# Side-chain swaps in a nanobody against a Deinococcus YdhG-like protein

The target is a YdhG-like domain-containing protein from Deinococcus, possibly a single domain of it: MPAEDFPRIYDRLKKILQKYEGVLTEHQSPTFTLDKESYGLRDPHNDGSAGFFGATVIQSKYVSFYLMPVYLEPGLLKDISPELKKRMQGKSCFNFKTYDEGLLDELDRLTEVGFAYYEAFHLVQPEPQT

The starting nanobody, numbered sequentially like the target rather than by an antibody scheme, is: EVQLVESGGGLVQPGGSLRLSCAASGFTFSDYNMAWFRQAPGKEREFVAESFLGIFQFYGASVVGRFTMSRDDSKNTVYLQMNSLRAEDTAVYYCAAKSGRLSTLLYQYWGQGTLVTVSS

A model of the two together, with the target as the first chain:
């Protein structure tokens, strides 16, 4: 059943994002609120949406994956499969109703490309070593 | 013509509350991310709160737990409920809007601001 896949999809999407903890910081209370089960990452040096990198959210009808790099640089989407493209809603959100390892693996690779873009062009360089 | 008009500012005692409103016109309100910023005399503009992509809400560390942002699309209005006010909350409060349809992190439209003074 589609709804039964949601925890499994969420866990896989969360693992995609968790690779970037340490460089990026988890969205946490009290400065972030969302009345839904979610996991998200941000640049710790910026406030609000300026720091948003990506998130996975369990919605009523699907599990969403938000990826800010593809919103900021649509060219990153040029080589994605038609099947993954069909899961997009808007410019930065991918929605999944069923578990599909191939699509989630593709999204993992896209997220790696997205992180490299985000790190190179949007993260403030680390403060100089003293 | 796009307009953002803040209201509800005034003089309040420490520990008090105020509710700010920002009425928006000239654009499709549901397509925009909305935020509150503030600027105290002699200080840089500070992020206060943001409603982003319809589901995400962010708050500045200095106001978290005391301020609540809300949004009423039927009235094209955002609100900022400010509780447990302190002297350091004294500032001009600005409403800002950013298109969710454009690839930008910059706020495109700003109101003229409403003054909040917290003083005993």
């Amino acid at each position: 059943m589609p709804a039964e896949d949601f925890p499994r999809i969420y866990d896989r999407l969360k693992k995609i994002l968790q690779k970037y903890e340490g460089v990026l910081t988890e969205h946490q209370s009290p400065t972030f609120t969302l009345d839904k089960e979610s996991y998200g990452l941000r640049d710790p040096h910026n406030d609000g949406s300026a720091g948003f990198f990506g998130a996975t959210v369990i919605q009523s009808k699907y599990v969403s994956f938000y990826l800010m790099p593809v919103y900021l640089e649509p060219g990153l989407l040029k080589d994605i499969s038609p099947e993954l493209k069909k899961r997009m809603q808007g410019k930065s959100c991918f929605n999944f109703k069923t578990y599909d390892e191939g699509l989630l693996d593709e999204l993992d690779r896209l997220t790696e490309v997205g992180f490299a873009y985000y790190e190179a062009f949007h993260l403030v360089q680390p403060e100089p070593q003293t | 013509e796009v307009q953002l008009v803040e209201s509800g500012g005034g003089l309040v005692q420490p520990g008090g509350s105020l509710r700010l409103s920002c009425a928006a016109s000239g654009f499709t309100f549901s397509d925009y991310n909305m935020a509150w910023f503030r600027q105290a005399p002699g200080k840089e503009r500070e992020f206060v709160a943001e409603s982003f992509l319809g589901i995400f809400q962010f708050y500045g560390a200095s106001v978290v737990g005391r301020f609540t942002m809300s949004r009423d699309d039927s009235k094209n209005t955002v609100y900022l409920q400010m509780n447990s006010l302190r002297a350091e909350d004294t500032a001009v409060y600005y409403c800002a809007a950013k298109s969710g349809r454009l690839s930008t992190l910059l706020y495109q439209y700003w109101g003229q601001g409403t003054l909040v003074t917290v003083s005993s």

All structures and binding effects described here are computed, not measured.

## Step 1: Q57T/T104S

It would seem that Q57T/T104S leaves predicted affinity about where it was. The binder's Gln57, in CDR2, makes a backbone-to-backbone hydrogen bond with target Thr33, and threonine keeps it, as suits a bond that needs no side chain. In CDR3, both Thr104 and its serine replacement only graze target Tyr71. The template, meaning the best design so far, remains the starting sequence.

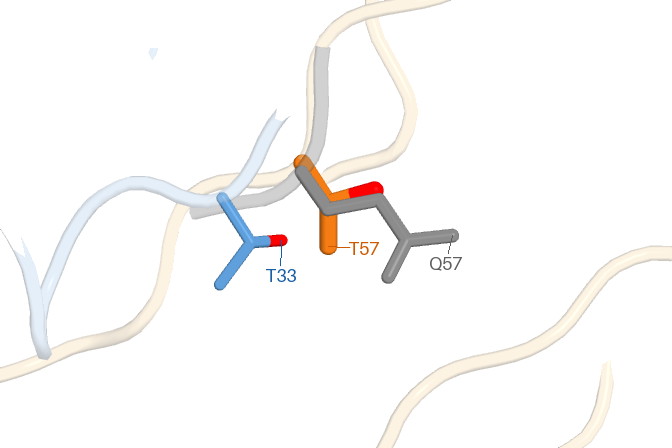
Q57T beside target Thr33, with the old side chain gray, the new one orange and target residues blue. Only one of the repeated predictions is pictured each time, with dashes for its possible hydrogen bonds; the discussion ignores those that don't recur across predictions.

## Step 2: S103F

S103F, within CDR3, has a roughly neutral influence on modelled binding. The binder's Ser103 hydrogen-bonds to the backbone of target Tyr71, whereas phenylalanine rests against target Tyr71, Pro74 and Lys91. The new packing may simply offset the lost bond. The template keeps serine.

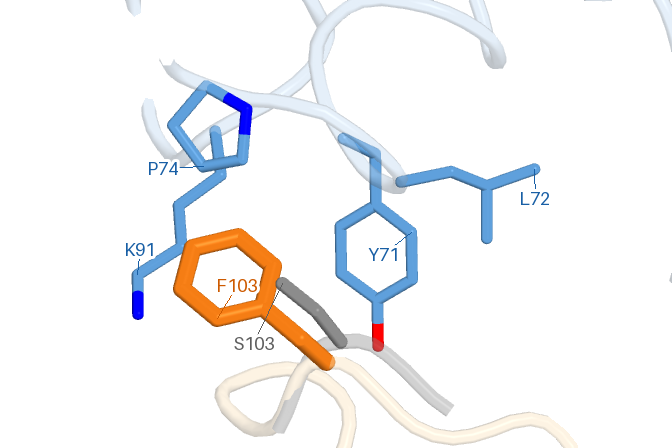
S103F with target Tyr71, Leu72, Pro74 and Lys91.

## Step 3: F56L/L105G

If F56L/L105G is introduced, the predicted verdict is severe impairment. The binder's Phe56, in CDR2, sits among target Phe32, Leu34, Phe52, Ala55, Val57 and Tyr66, while its Leu105, in CDR3, lies against target Leu72. After the swaps, no reliable bound arrangement emerges. Both remove hydrophobic bulk, but this step cannot divide the blame, and neither is kept.

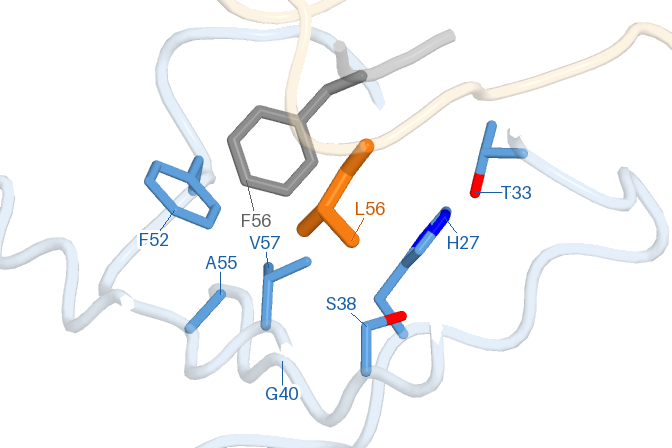
F56L with target His27, Thr33, Ser38, Gly40, Phe52, Ala55 and Val57.

## Step 4: L53P

Carrying L53P, the binder is predicted to bind far worse than the template. Its Leu53, in CDR2, leans on target Tyr66, and the proline variant cannot be placed on the target with confidence. Proline shortens the side chain and constrains the backbone, so it may also distort the loop. Leucine stays.

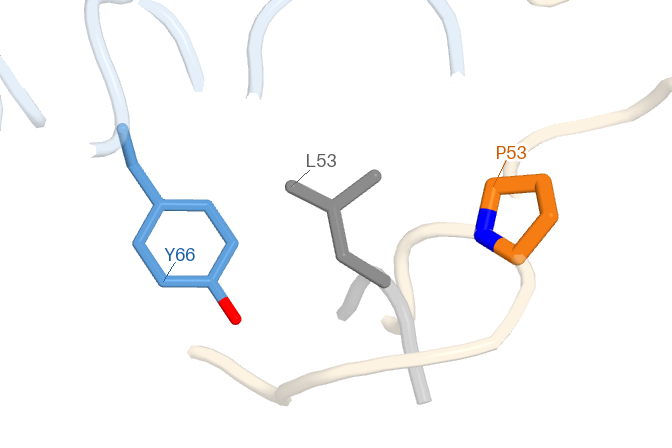
L53P beside target Tyr66.

## Step 5: G100R

When G100R is applied, modelled binding strengthens. The binder's Gly100, in CDR3, only brushes target Tyr71, and arginine adds just a faint touch on target Lys91. These contacts do not explain the gain, though replacing a flexible glycine might steady the loop. Arg100 enters the template.

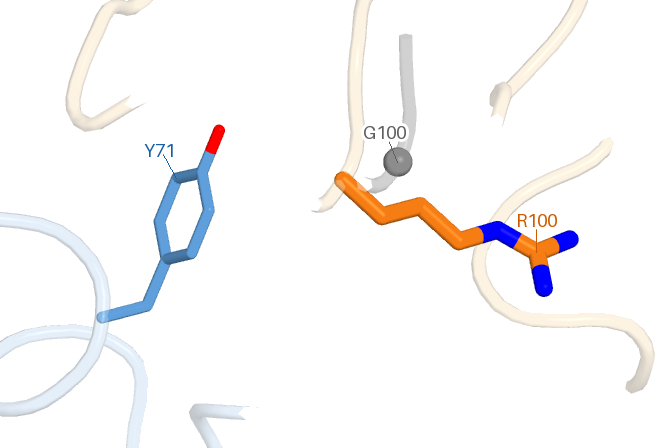
G100R near target Tyr71.

## Step 6: L106P

It would seem that L106P leaves predicted affinity lower. The binder's Leu106, in CDR3, meets Gln129 near the target's C-terminus, while proline finds no lasting partner.

CDR2 shifts too. Binder Ile55 and Phe56 leave target Leu34, and Phe56 picks up target Thr33. Binder Gln57 now touches Leu34 and moves its backbone bond from Thr33 to target Phe32. Lost packing or a strained CDR3 could account for the decline, and the swap is dropped.

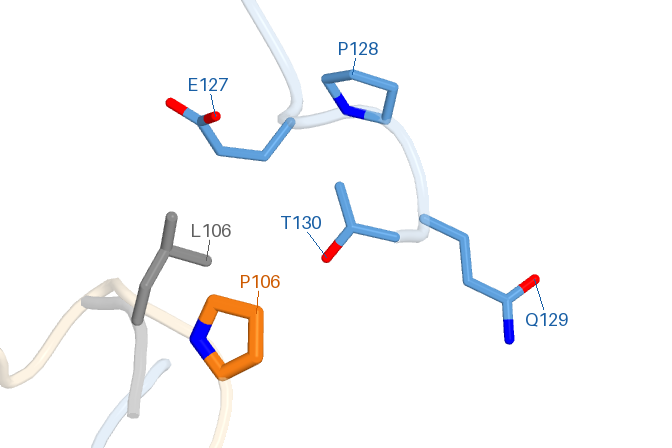
L106P with target Glu127, Pro128, Gln129 and Thr130.

## Step 7: E50L

E50L, within CDR2, strongly disfavors binding in the prediction. The binder's Glu50 nestles against target Ser49 and hydrogen-bonds to both its backbone and its side chain. Leucine can make neither bond, and the complex no longer has a dependable pose. This target loop appears to need a polar partner, so glutamate stays.

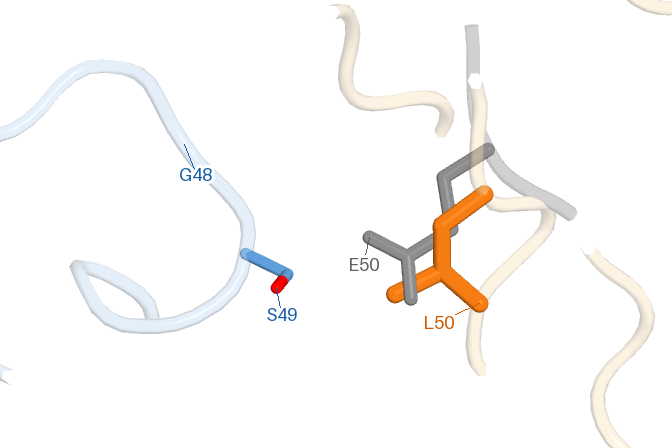
E50L with target Gly48 and Ser49.

## Step 8: F52A

If F52A is introduced, the computed verdict is a large impairment. The binder's Phe52, in CDR2, covers target Ser49, Phe52 and Met68, and with alanine the model settles on no convincing complex. A methyl group probably cannot fill the space the ring occupies against these aromatic and sulfur-bearing side chains. The template is unchanged.

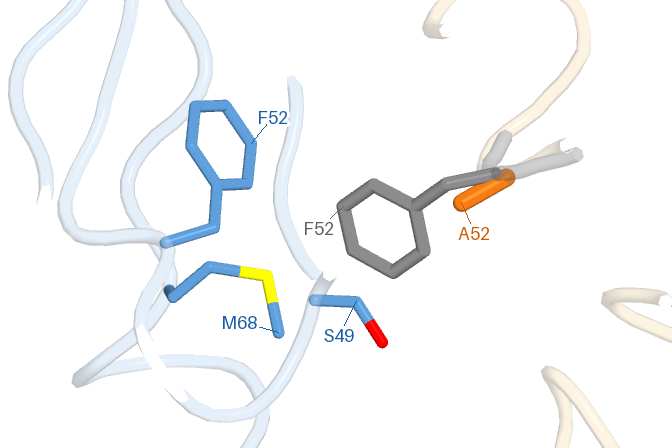
F52A with target Ser49, Phe52 and Met68.

## Step 9: F56V

Carrying F56V, the binder is expected to bind far worse than the template. The ring of its Phe56 spans the largely hydrophobic patch around target Phe32, Phe52, Val57 and Tyr66, and valine yields no trustworthy pose. Unlike step 3, this isolates position 56. Hydrophobicity alone seems insufficient, and the patch probably needs a large, flat side chain. Phenylalanine stays.

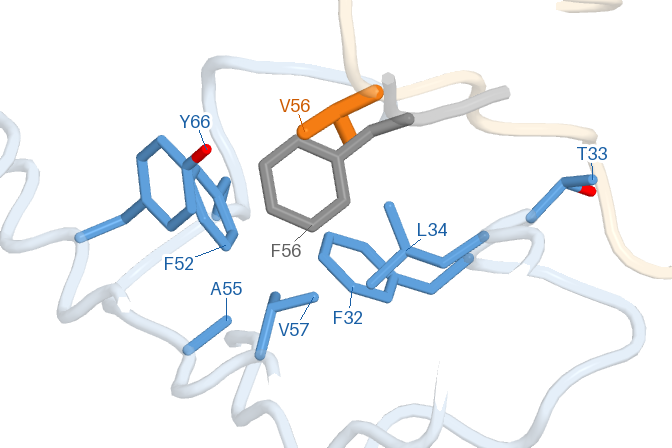
F56V with target Phe32, Thr33, Leu34, Phe52, Ala55, Val57 and Tyr66.

## Step 10: Y107I

When Y107I is applied, predicted binding weakens. The binder's Tyr107, in CDR3, only skims target Ser49 and Gln129, and isoleucine holds no consistent contact. Farther off, binder Ile55 and Phe56 lose target Leu34, and binder Gln57 loses its bond to target Thr33. Tyrosine may therefore help indirectly, by supporting the binding loops, and it is retained.

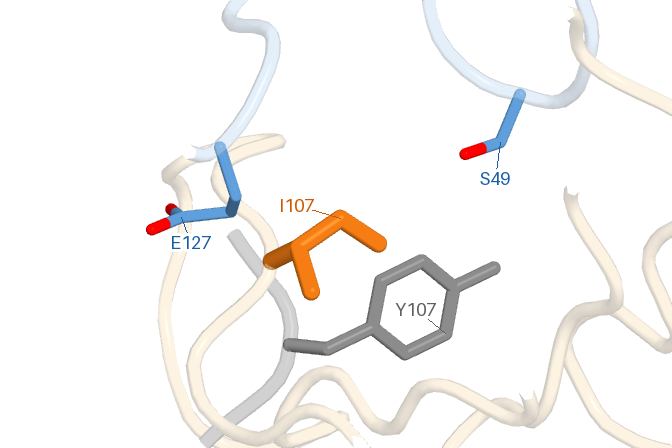
Y107I with target Ser49 and Glu127.

## Step 11: Q57R/R101L

It would seem that Q57R/R101L leaves predicted affinity higher. Where the binder's Gln57 bonds backbone to backbone with target Thr33, Arg57 bonds with target Phe32 and lays its long side chain against target Leu34. In CDR3, Leu101 keeps the backbone bond that Arg101 makes to target Lys91.

Binder Phe56 gains target Thr33, binder Phe58 gains target Ser49, and binder Thr104 forms a backbone bond to target Tyr71. Meanwhile, binder Ile55 and Phe56 release Leu34, and binder Tyr59 loses its backbone bond to target Thr31.

Removing a positive charge near Lys91 might help, as might the new packing. However, a similar CDR2 shift accompanies the decline in step 6, and neither swap is tested alone. Both enter the template.

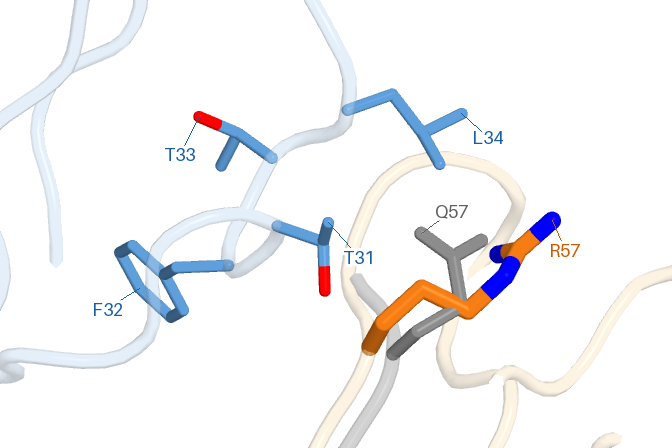
Q57R with target Thr31, Phe32, Thr33 and Leu34.

## Step 12: L53Y

L53Y, within CDR2, disfavors modelled binding. The binder's Leu53 fits against target Tyr66, but tyrosine gives that up for glancing contact with target Tyr71 and Ser92. Binder Thr104 also loses its bond to Tyr71. Together with step 4, this suggests that leucine's size and shape suit the site. It stays.

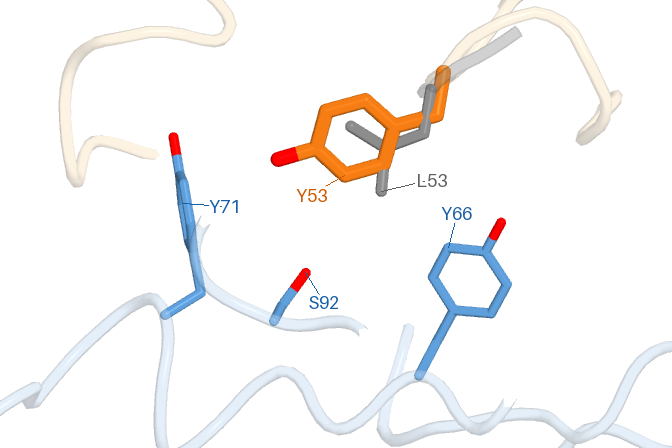
L53Y with target Tyr66, Tyr71 and Ser92.

## Step 13: L105A

If L105A is introduced, the predicted verdict is heavy impairment. The binder's Leu105 now lies against target Ala50 and Leu72, and alanine keeps hold of neither. Binder Lys98 and Leu101 lose their hydrogen bonds to target Ser49 and Lys91, respectively. Binder Arg57 trades packing on target Leu34 for Phe32, and binder Tyr59 gains a bond to target Thr31.

Leu105 seems to be a hydrophobic anchor for CDR3, so either swap in step 3 could have been damaging by itself. The template keeps leucine.

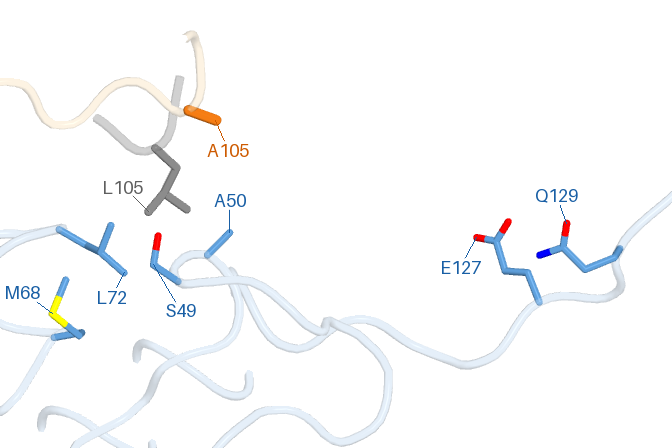
L105A with target Ser49, Ala50, Met68, Leu72, Glu127 and Gln129.

## Step 14: R57T/L101T

Carrying R57T/L101T, the binder is predicted to bind worse than the template. Its Thr57 lacks arginine's contact with target Leu34 and returns the backbone bond from target Phe32 to Thr33. Its Thr101, like leucine, bonds through the backbone to target Lys91.

Binder Phe56, Phe58 and Leu105 lose target Thr33, Ser49 and Ala50, respectively. New contacts from binder Ile55, Val64 and Ser99 to target Leu34, Pro30 and Tyr71 apparently do not compensate. The cost cannot be assigned to either swap, and both are dropped.

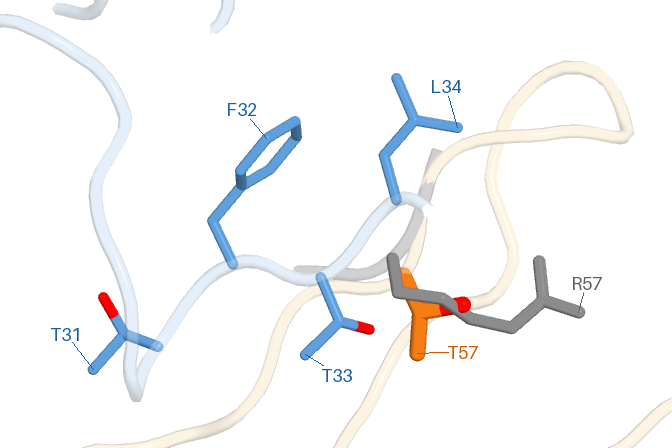
R57T with target Thr31, Phe32, Thr33 and Leu34.

## Step 15: N33D

When N33D is applied, computed binding strengthens. Neither asparagine nor aspartate at this CDR1 position makes sustained contact with the target, although binder Leu105 newly reaches target Ser49. The negative charge might help arrange neighboring loops, but the contacts leave the cause unclear. Asp33 joins the template.

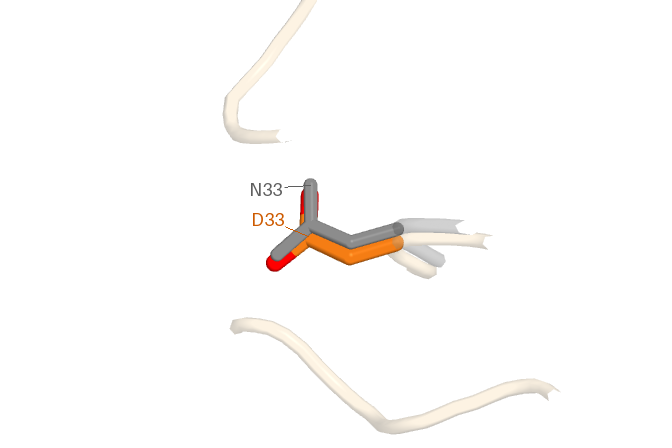
N33D, with no target residue close enough to be drawn.

## Step 16: F58I

It would seem that F58I leaves predicted affinity lower. The binder's Phe58, in CDR2, touches target His27, Phe32, Gly48, Ser49 and Phe52. Isoleucine retains only His27 and Gly48, so losing the ring's reach to the two target phenylalanines is a likely cost. Phenylalanine stays.

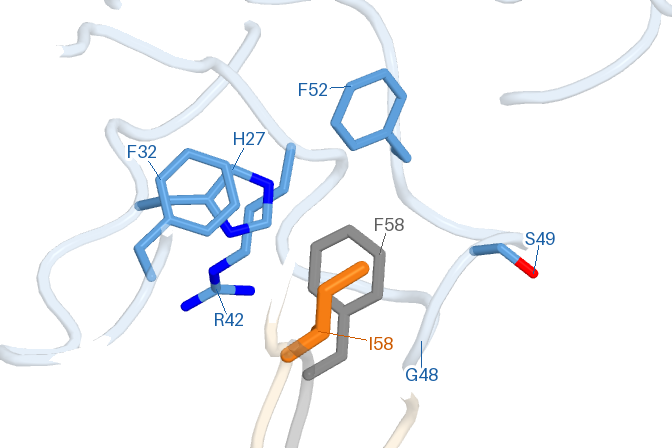
F58I with target His27, Phe32, Arg42, Gly48, Ser49 and Phe52.

## Step 17: F52T

F52T, within CDR2, strongly disfavors predicted binding. The binder's Phe52 rests on target Ser49, Phe52 and Met68, while threonine maintains none of these contacts. Binder Leu53 picks up target Phe52, and binder Leu105 loses Ser49. As with alanine, a small side chain appears unable to stand in for the ring, and the swap is dropped.

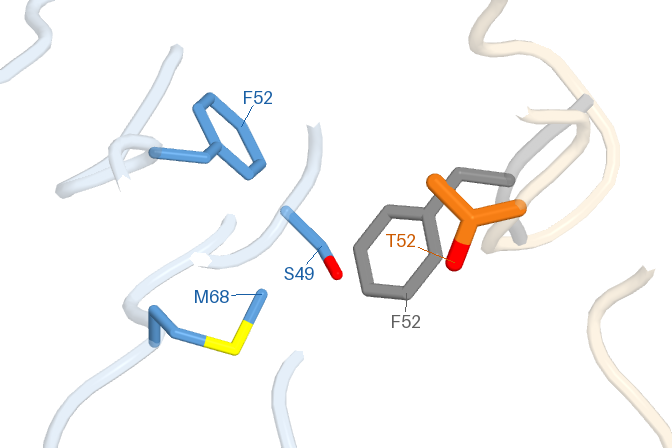
F52T with target Ser49, Phe52 and Met68.

## What this target wants from a binder

The best design carries N33D/Q57R/G100R/R101L and is predicted to bind far better than the start, with a confidently modelled interface.

Its sequence is: EVQLVESGGGLVQPGGSLRLSCAASGFTFSDYDMAWFRQAPGKEREFVAESFLGIFRFYGASVVGRFTMSRDDSKNTVYLQMNSLRAEDTAVYYCAAKSRLLSTLLYQYWGQGTLVTVSS

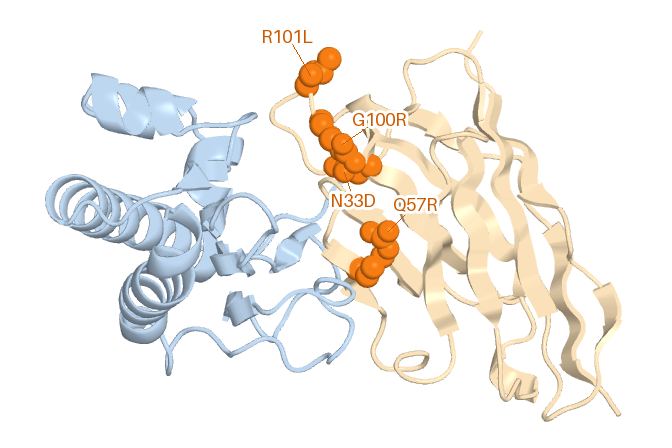
The whole final complex, with the target pale blue, the binder pale orange and the side chains that differ from the start as orange spheres.

The predictions favor an aromatic core in CDR2. Binder Phe52, Phe56 and Phe58 all meet target Phe52 and together reach target Phe32, Val57, Tyr66 and Met68. Beside them, the models prefer Leu53 against target Tyr66 and the hydrogen-bonding Glu50 against target Ser49.

In CDR3, they favor the hydrophobic Leu105 against target Ala50 and Leu72, with Leu106 and Tyr107 left in place. Binder residues 101 to 104 hydrogen-bond to target Lys91 and Tyr71, mostly through the backbone, and position 103 accepts either serine or phenylalanine. Arg57 and Leu101 are favored as a pair, while Asp33 and Arg100 help despite little or no direct contact.

The predictions argue against shrinking the three CDR2 rings or Leu105, making position 50 nonpolar, putting tyrosine at 53, or placing proline at 53 or 106.